# Designing a nanobody against a DUF1963 protein

The target is a DUF1963 domain-containing protein from Actinomycetes.

Target sequence: MSEDGLEVEWTPPSEYRIEIGTEPLDRPARNSVGGWPYFDDGQEWPRCFCGERMALFFQLDLPEDIEFFGGEHLSVFHCAHHNEASDPVTADGRLVPRFWEAPQPPFPGSFWRVLLQRDPGIPEAEPEPAVRALPLTLRPAKDTYFKVGGTASWVQYPEYYRCACGAELAFVCQVPENWAFGVSPGAPVQPYSIRDDAYLLFLGNEVYLLACPQRCDPAAVFPVNQN

Starting nanobody, numbered sequentially along the chain: EVQLVESGGGVVQPGGSLRLSCAASGFDVEDNRMYWYRQAAGIERELIAAIPRIGITIYVDSVKGRFTISRDNSENTMYLQMNSLRAEDTGLYYCATRLVEEDGIREEYWGQGTLVTVSS

In silico complex, binder last:
């Protein structure tokens, strides 16, 4: 090592495993499967084009050390009925503006809303009625598939997308394929399900949530699916 | 070149059975999620079954217990066994997949469709 050649220590991005508890929640929690969603002022519970309120699958506070999005609140909503995988629609190498506002071609088989909110302080009065409320915790980890932060663990070739603003989308969260979200008795059965007591997110694909690092809109989060 | 070719459609009486095939080339069926869709006249295309790379097969409620999706990796072919057929099962049946190419571009691939007619 030369006198001028200090080695720069590379610090990998922070990565956290998502762990789901087994004890049902009976009150609001900011980190939960199902439960009581937290919204910023003016944000309403998302609805599908079919008129149904979207199911809250999970929500969490991103640890402060996560690049671009640390300290923000992530929430994942998907129509329980229109639960197919999502596909990107691009123009000129970019996702179309406001891609979260309309179902994607070829036909309306999937509709979602993924939110990154800066400061939601008050939970909704009523919880998600279908997805059973469970505690969610984050643990520092590496080489995991149910996670926030770090890098995507692509099961196929890596995918890269640009926001309509031109910025390359950054990885936020990964949900492993076929993860089953338990539901309450009497919840509507999904048209594409593995069992009557569980919901699948995006038809059970591996899900990668990518977000615009310029924070163009709280809903500017695209769910990439691989199988 | 990726191609999907459906076969096995035909005319059948209510309560009868048909087996549809989807022969694939240019990719391996064992490594990818595969789909069956159907389209009745005047109606949008409907997903009816999916077979994941790993895990449990998925069906729309109207065909559960009657239809079975499967694949034969040695023949690179996906199948749809359709039993207890009903008049409302009449339509054009498509197989499909979605692949991410080495350049990171995601493409949809569809077969030409095979017609199933359940005459009453």
């Amino acid at each position: 090592m030369s006198e001028d050649g200090l080695e720069v220590e590379w610090t990998p991005p922070s990565e956290y495993r998502i762990e789901i508890g087994t004890e049902p929640l009976d009150r609001p929690a900011r980190n939960s499967v199902g439960g009581w969603p937290y919204f910023d002022d003016g944000q309403e519970w998302p609805r599908c084009f079919c008129g149904e309120r979207m199911a809250l699958f999970f929500q969490l506070d991103l640890p402060e050390d996560i690049e671009f999005f640390g300290g923000e609140h992530l929430s994942v909503f998907h129509c329980a009925h229109h639960n197919e995988a999502s596909d990107p629609v691009t123009a000129d190498g970019r996702l179309v503006p406001r891609f979260w506002e309309a179902p994607q071609p070829p036909f309306p088989g999937s509709f979602w809303r993924v939110l990154l909110q800066r400061d939601p302080g008050i939970p909704e009065a009523e919880p998600e009625p279908a997805v059973r409320a469970l505690p969610l915790t984050l643990r520092p980890a590496k080489d995991t598939y149910f996670k926030v932060g770090g890098t995507a663990s692509w099961v196929q070739y890596p995918e890269y997308y640009r926001c309509a603003c031109g910025a390359e989308l950054a990885f936020v969260c990964q949900v492993p394929e076929n993860w089953a979200f338990g539901v309450s008795p009497g919840a509507p059965v999904q048209p594409y399900s593995i069992r009557d007591d569980a919901y699948l997110l995006f038809l059970g694909n591996e899900v990668y949530l990518l977000a615009c690092p310029q924070r163009c809109d709280p809903a500017a989060v695209f769910p990439v699916n691989q199988n | 070149e990726v191609q999907l070719v459906e076969s096995g459609g035909g005319v059948v009486q209510p309560g009868g059975s048909l087996r549809l095939s989807c022969a694939a080339s240019g990719f391996d069926v064992e490594d990818n999620r595969m789909y069956w869709y159907r389209q009745a006249a005047g109606i949008e295309r409907e997903l009816i079954a999916a077979i994941p790379r790993i895990g449990i097969t998925i069906y729309v409620d109207s065909v559960k217990g009657r239809f079975t999706i499967s694949r034969d990796n040695s023949e690179n072919t996906m199948y749809l066994q359709m039993n207890s057929l009903r008049a409302e099962d009449t339509g054009l049946y498509y197989c499909a997949t979605r692949l991410v190419e080495e350049d990171g571009i995601r493409e949809e691939y569809w077969g030409q469709g095979t017609l199933v007619t359940v005459s009453s």

Every structure and binding outcome here is a computed best guess, and none has been measured.

(1) Q: True or false: compared with the starting design, R53Y/R98S changes binding very little. A: False; predicted binding deteriorates. In the starting binder, Arg53 in CDR2 forms a salt bridge with target Glu177, and Arg98 in CDR3 forms one with target Asp87. The candidate cannot be placed reliably. Removing positive charges beside these acids is a plausible cause, though neither change is isolated.

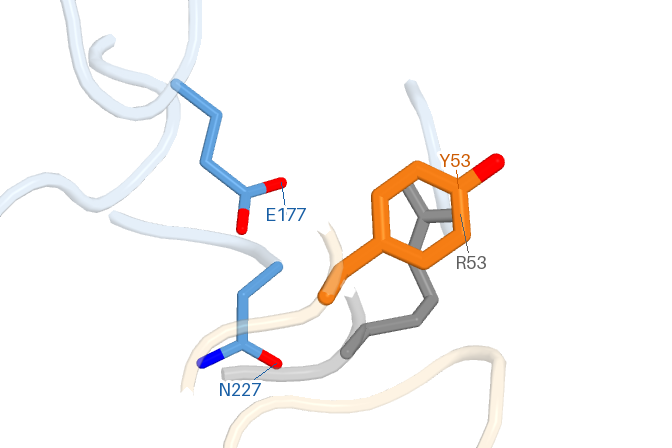
R53Y beside target Glu177 and Asn227, with the old side chain gray, the new one orange and target residues blue. Here and below, any dashes link polar atoms that lie close in one sampled model; some don't hold up in repeat predictions, and the text doesn't count them.

(2) Q: True or false: R53K/I58T would cost the binder some binding. A: True, the prediction is weaker. Lysine keeps the charge facing target Glu177 but has less reach than arginine. Threonine puts a smaller, polar group where binder Ile58 rests against target Tyr192, Leu200 and Leu203. Either could matter, and no dependable structure emerges to tell them apart.

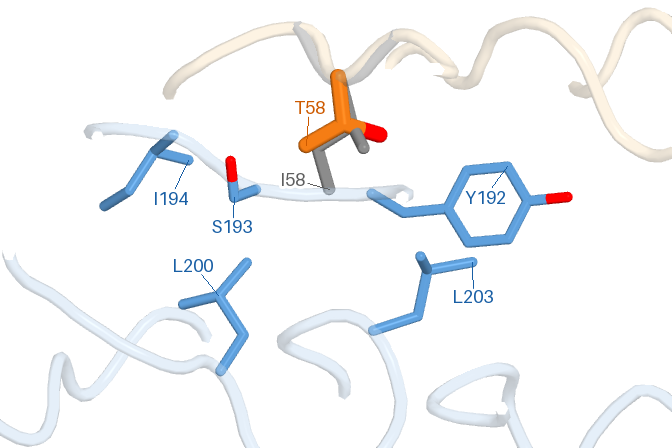
I58T, overlaid on the earlier pose, near target Tyr192, Leu200 and Leu203.

(3) Q: How does E102R affect the favourability of binding? A: It is predicted to stay about the same. Both glutamate and arginine at this CDR3 position lie against target Tyr157, suggesting that the contact depends little on charge. The starting design remains the current lead.

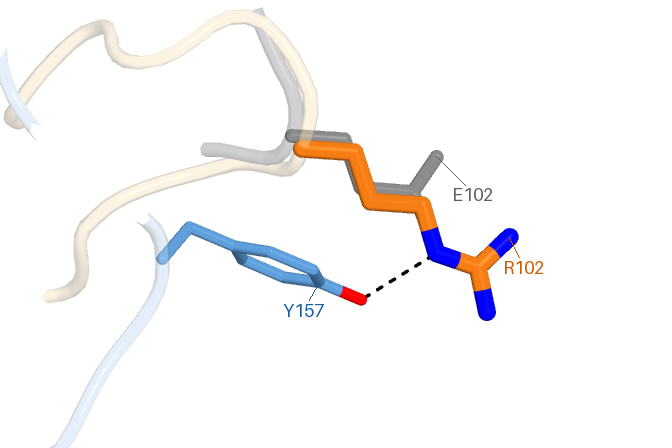
E102R beside target Tyr157.

(4) Q: True or false: P52F/I54S makes little difference to binding. A: False; modelled binding improves. Binder Pro52 has no lasting contact, whereas Phe52 settles against target Asn178 and Gly204. Ser54 only grazes the target, giving up Ile54's backbone hydrogen bond to Asn178. The ring's added surface may outweigh this and other lost contacts, but the credit cannot be divided. Both changes carry forward.

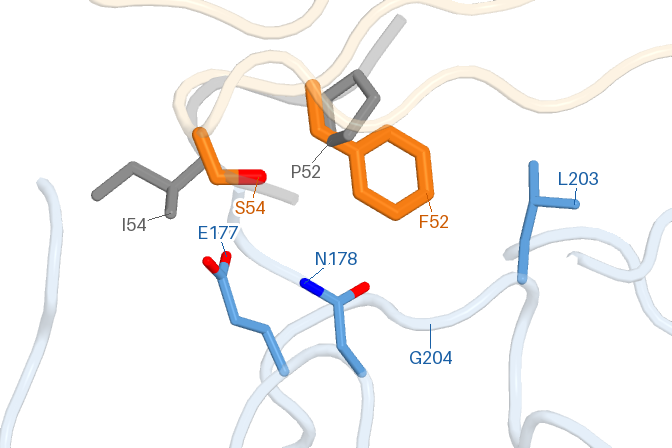
P52F/I54S with target Glu177, Asn178, Leu203 and Gly204.

(5) Q: True or false: S54F/R98D would weaken binding. A: True, and the predicted loss is large. Aspartate replaces binder Arg98's salt bridge to target Asp87 with a likely repulsion, while phenylalanine adds bulk near target Glu177 and Asn178. The candidate's placement is uncertain, so these explanations are inferences.

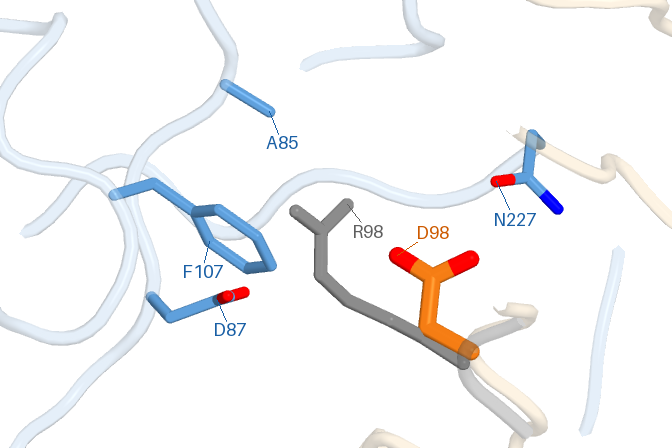
R98D, overlaid on the earlier pose, near target Asp87, Phe107 and Asn227.

(6) Q: What does I56L/G104A do to the favourability of binding? A: It goes down in the prediction. In the current lead, Ile56 touches target Asn178 and Ile194, and Gly104 skims target Pro158 to Tyr160. Different branching or a stiffer CDR3 might disturb the fit, but without a trustworthy structure the contacts offer no clear explanation.

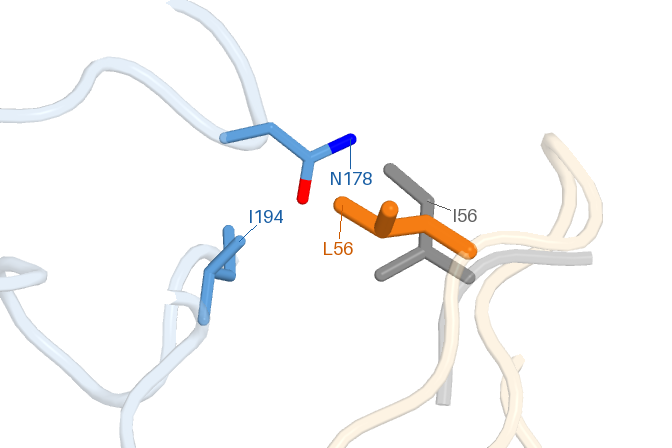
I56L beside target Asn178 and Ile194.

(7) Q: True or false: R98E/R106Q leaves binding close to that of the current lead. A: False; computed binding deteriorates sharply. The changes remove the binder arginines that pair with target Asp87 and Glu159, respectively. Arg106 also hydrogen-bonds to the backbone of target Asn225. No reliable complex emerges, probably because this acidic patch now faces a more negative CDR3.

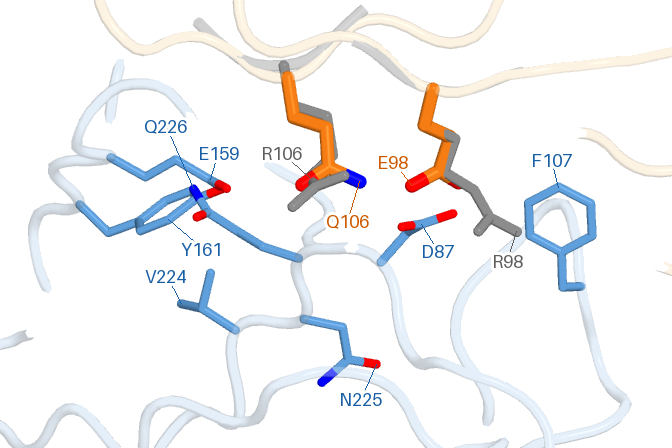
R98E/R106Q, overlaid on the earlier pose, near target Asp87, Glu159 and Asn225.

(8) Q: True or false: D31I/F52L would sacrifice some binding. A: True, a great deal is predicted to be lost. Binder Asp31 in CDR1 only brushes target Asn227, while Phe52 lies against target Asn178 and Gly204. Leucine may be a poor substitute for the flat ring, or isoleucine may unsettle CDR1. The resulting structure is too uncertain to decide.

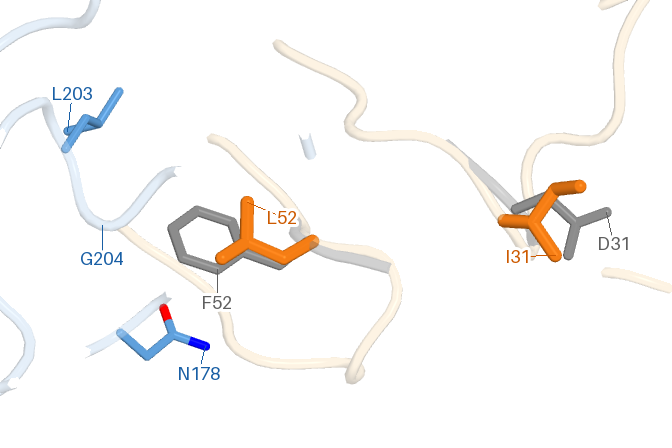
D31I/F52L, overlaid on the earlier pose, with target Asn178, Leu203 and Gly204.

(9) Q: How does the favourability of binding respond to V100W? A: It is predicted to fall steeply. Binder Val100 in CDR3 nestles among target Gln156, Tyr157 and Glu159. With tryptophan there, the nanobody finds no convincing position, which suggests that the site lacks room for such a large ring system.

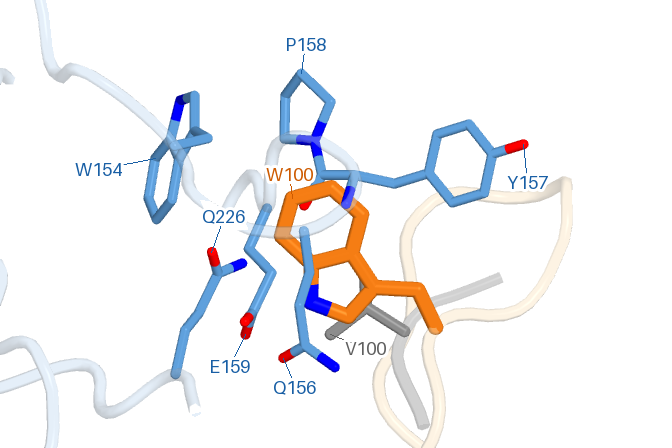
V100W, overlaid on the earlier pose, among target Gln156, Tyr157 and Glu159.

(10) Q: True or false: I56D hardly alters binding. A: False; predicted binding improves. Binder Asp56 in CDR2 still touches target Ile194 but no longer Asn178, and binder Arg33 loses a hydrogen bond to target Asn205. These contacts do not explain the gain. The candidate becomes the current lead.

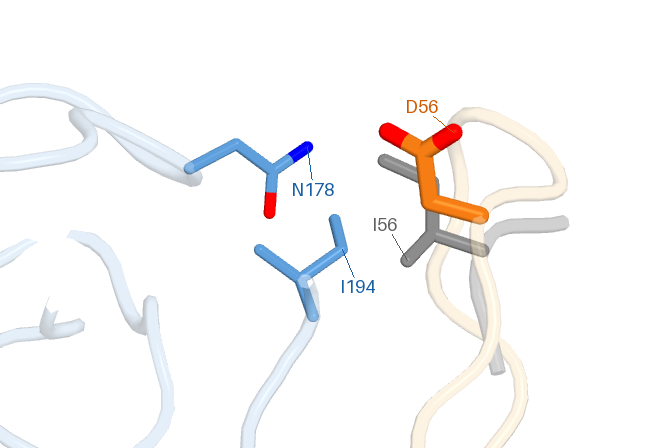
I56D beside target Asn178 and Ile194.

(11) Q: True or false: R98K/E101S would cost some binding. A: False; it is expected to gain binding. Binder Lys98 keeps the salt bridge to target Asp87 and adds a backbone hydrogen bond to target Asn227. Ser101, like the glutamate before it, scarcely meets target Tyr157. Binder Val100 and Arg106 also gain contacts, so the pair may help CDR3 settle. Both changes are kept.

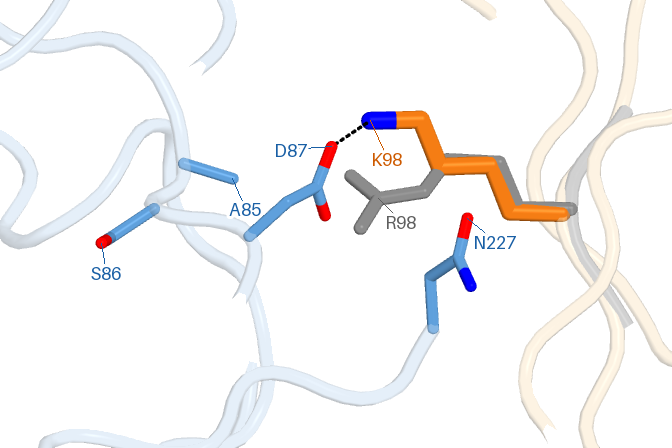
R98K near target Asp87 and Asn227.

(12) Q: How is the favourability of binding affected by D31A/N32L? A: It goes up in the prediction. Binder Ala31 makes no steady contact, and Leu32 gives up Asn32's hydrogen bond to target Gln156. Elsewhere, binder Asp61, Lys64 and Val100 gain contacts with target Pro191, Asp196 and Gln226, respectively, while Lys98 loses its salt bridge and hydrogen bond. The benefit may come indirectly, from a shift in how the nanobody sits. Both changes join the current lead.

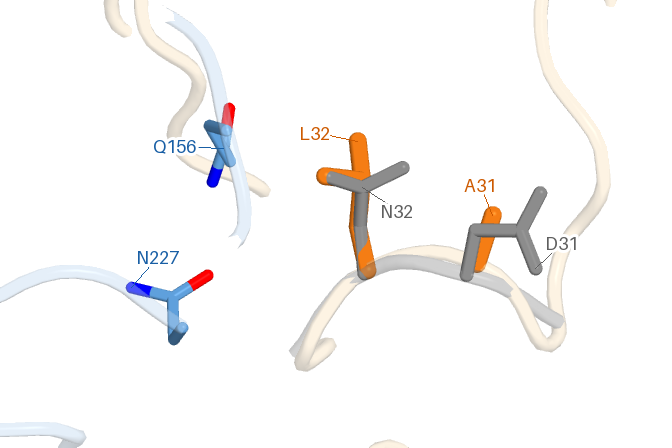
D31A/N32L beside target Gln156 and Asn227.

(13) Q: True or false: in this updated lead, V100W changes binding very little. A: False; modelled binding again deteriorates severely. Binder Val100 now fits against target Tyr157, Glu159 and Gln226, with a backbone hydrogen bond to Gln156. Tryptophan yields no credible arrangement, and crowding remains the likely reason.

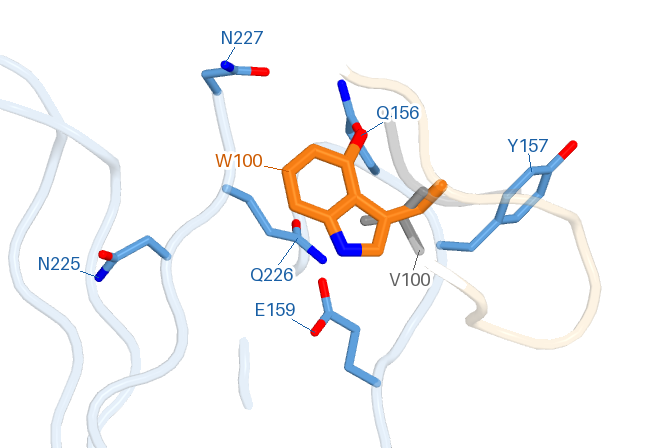
V100W among target Gln156, Tyr157, Glu159 and Gln226.

(14) Q: True or false: V100W/D103T would reduce binding. A: True, by a wide predicted margin. Binder Asp103 has no persistent target contact, and removing its charge does not rescue the tryptophan. The complex is again unresolved, consistent with too much bulk at position 100.

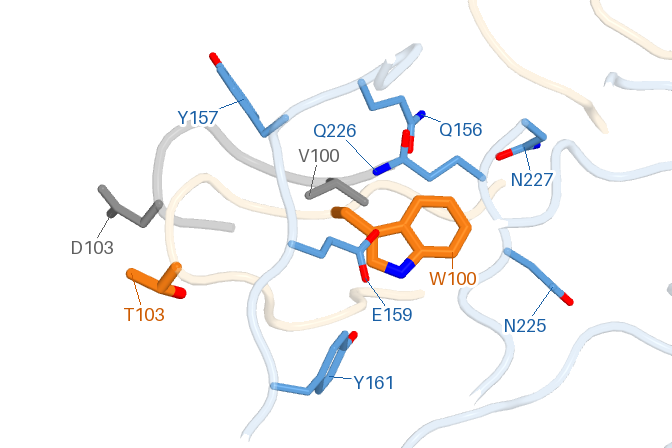
V100W/D103T with target Tyr157, Glu159, Tyr161 and Gln226.

(15) Q: What happens to the favourability of binding with R33F/E102R? A: It is computed to drop. Binder Arg33 in CDR1 forms a salt bridge with target Glu177 and hydrogen-bonds to the backbone of Leu203 and Gly204. Phenylalanine still touches target Asn205 and Asn227 but cannot make those polar links. Arg102 stays against target Tyr157, and E102R alone was roughly neutral earlier, making R33F the likelier cause.

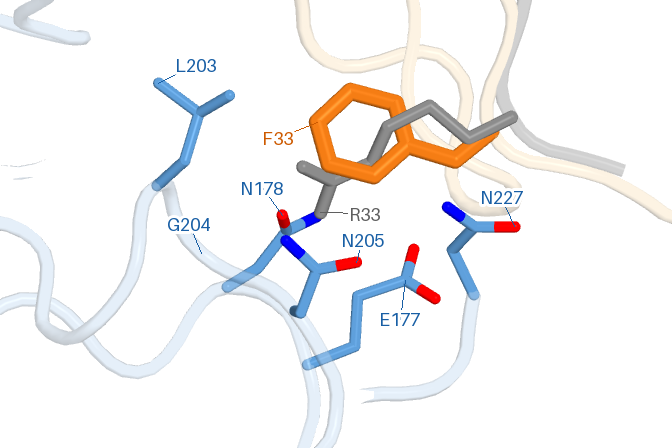
R33F near target Glu177, Leu203, Gly204, Asn205 and Asn227.

(16) Q: True or false: R33S/F52T binds much like the current lead. A: False; predicted binding deteriorates. Of Arg33's contacts, binder Ser33 retains only the one with target Asn227. Binder Thr52 adds a hydrogen bond to target Asn178, apparently too little to compensate, though losing the ring may also hurt.

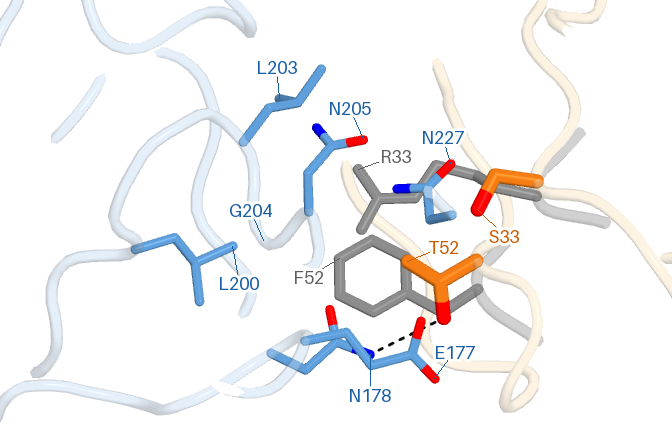
R33S/F52T with target Glu177, Asn178, Leu203, Gly204 and Asn227.

The best design overall is candidate 12, carrying D31A/N32L/P52F/I54S/I56D/R98K/E101S. It is predicted to bind far better than the start, with moderate confidence in its modelled interface.

Final sequence: EVQLVESGGGVVQPGGSLRLSCAASGFDVEALRMYWYRQAAGIERELIAAIFRSGDTIYVDSVKGRFTISRDNSENTMYLQMNSLRAEDTGLYYCATKLVSEDGIREEYWGQGTLVTVSS

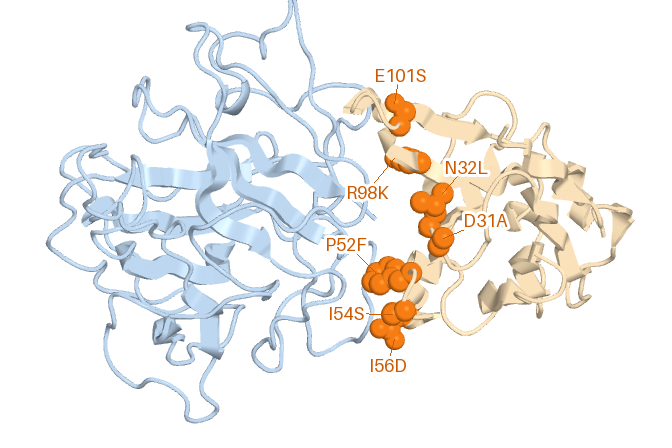
The whole final complex, with the target pale blue, the binder pale orange and side chains that differ from the start as orange spheres.

What does this target want? The predictions favor positive side chains facing its acids: binder Arg33 and Arg53 at target Glu177, Arg106 at target Asp87 and Glu159, and Lys64 at target Asp196. Binder position 98 also seems best kept positive, although its salt bridge is absent from the final model.

They favor hydrophobic support too, with binder Leu47, Ile58 and Val60 covering target Tyr192, Ile194 and Leu203, and a compact Val100 beside target Tyr157. In CDR2, they prefer Phe52 together with Ser54 near target Asn178, plus aspartate at 56. In CDR1, they prefer the Ala31 and Leu32 pair.

The clearest thing to avoid is tryptophan at binder position 100. Acids at 98 and replacements for Arg33, Arg53 or Arg106 also accompany weaker predicted binding, though each is tested only alongside another change.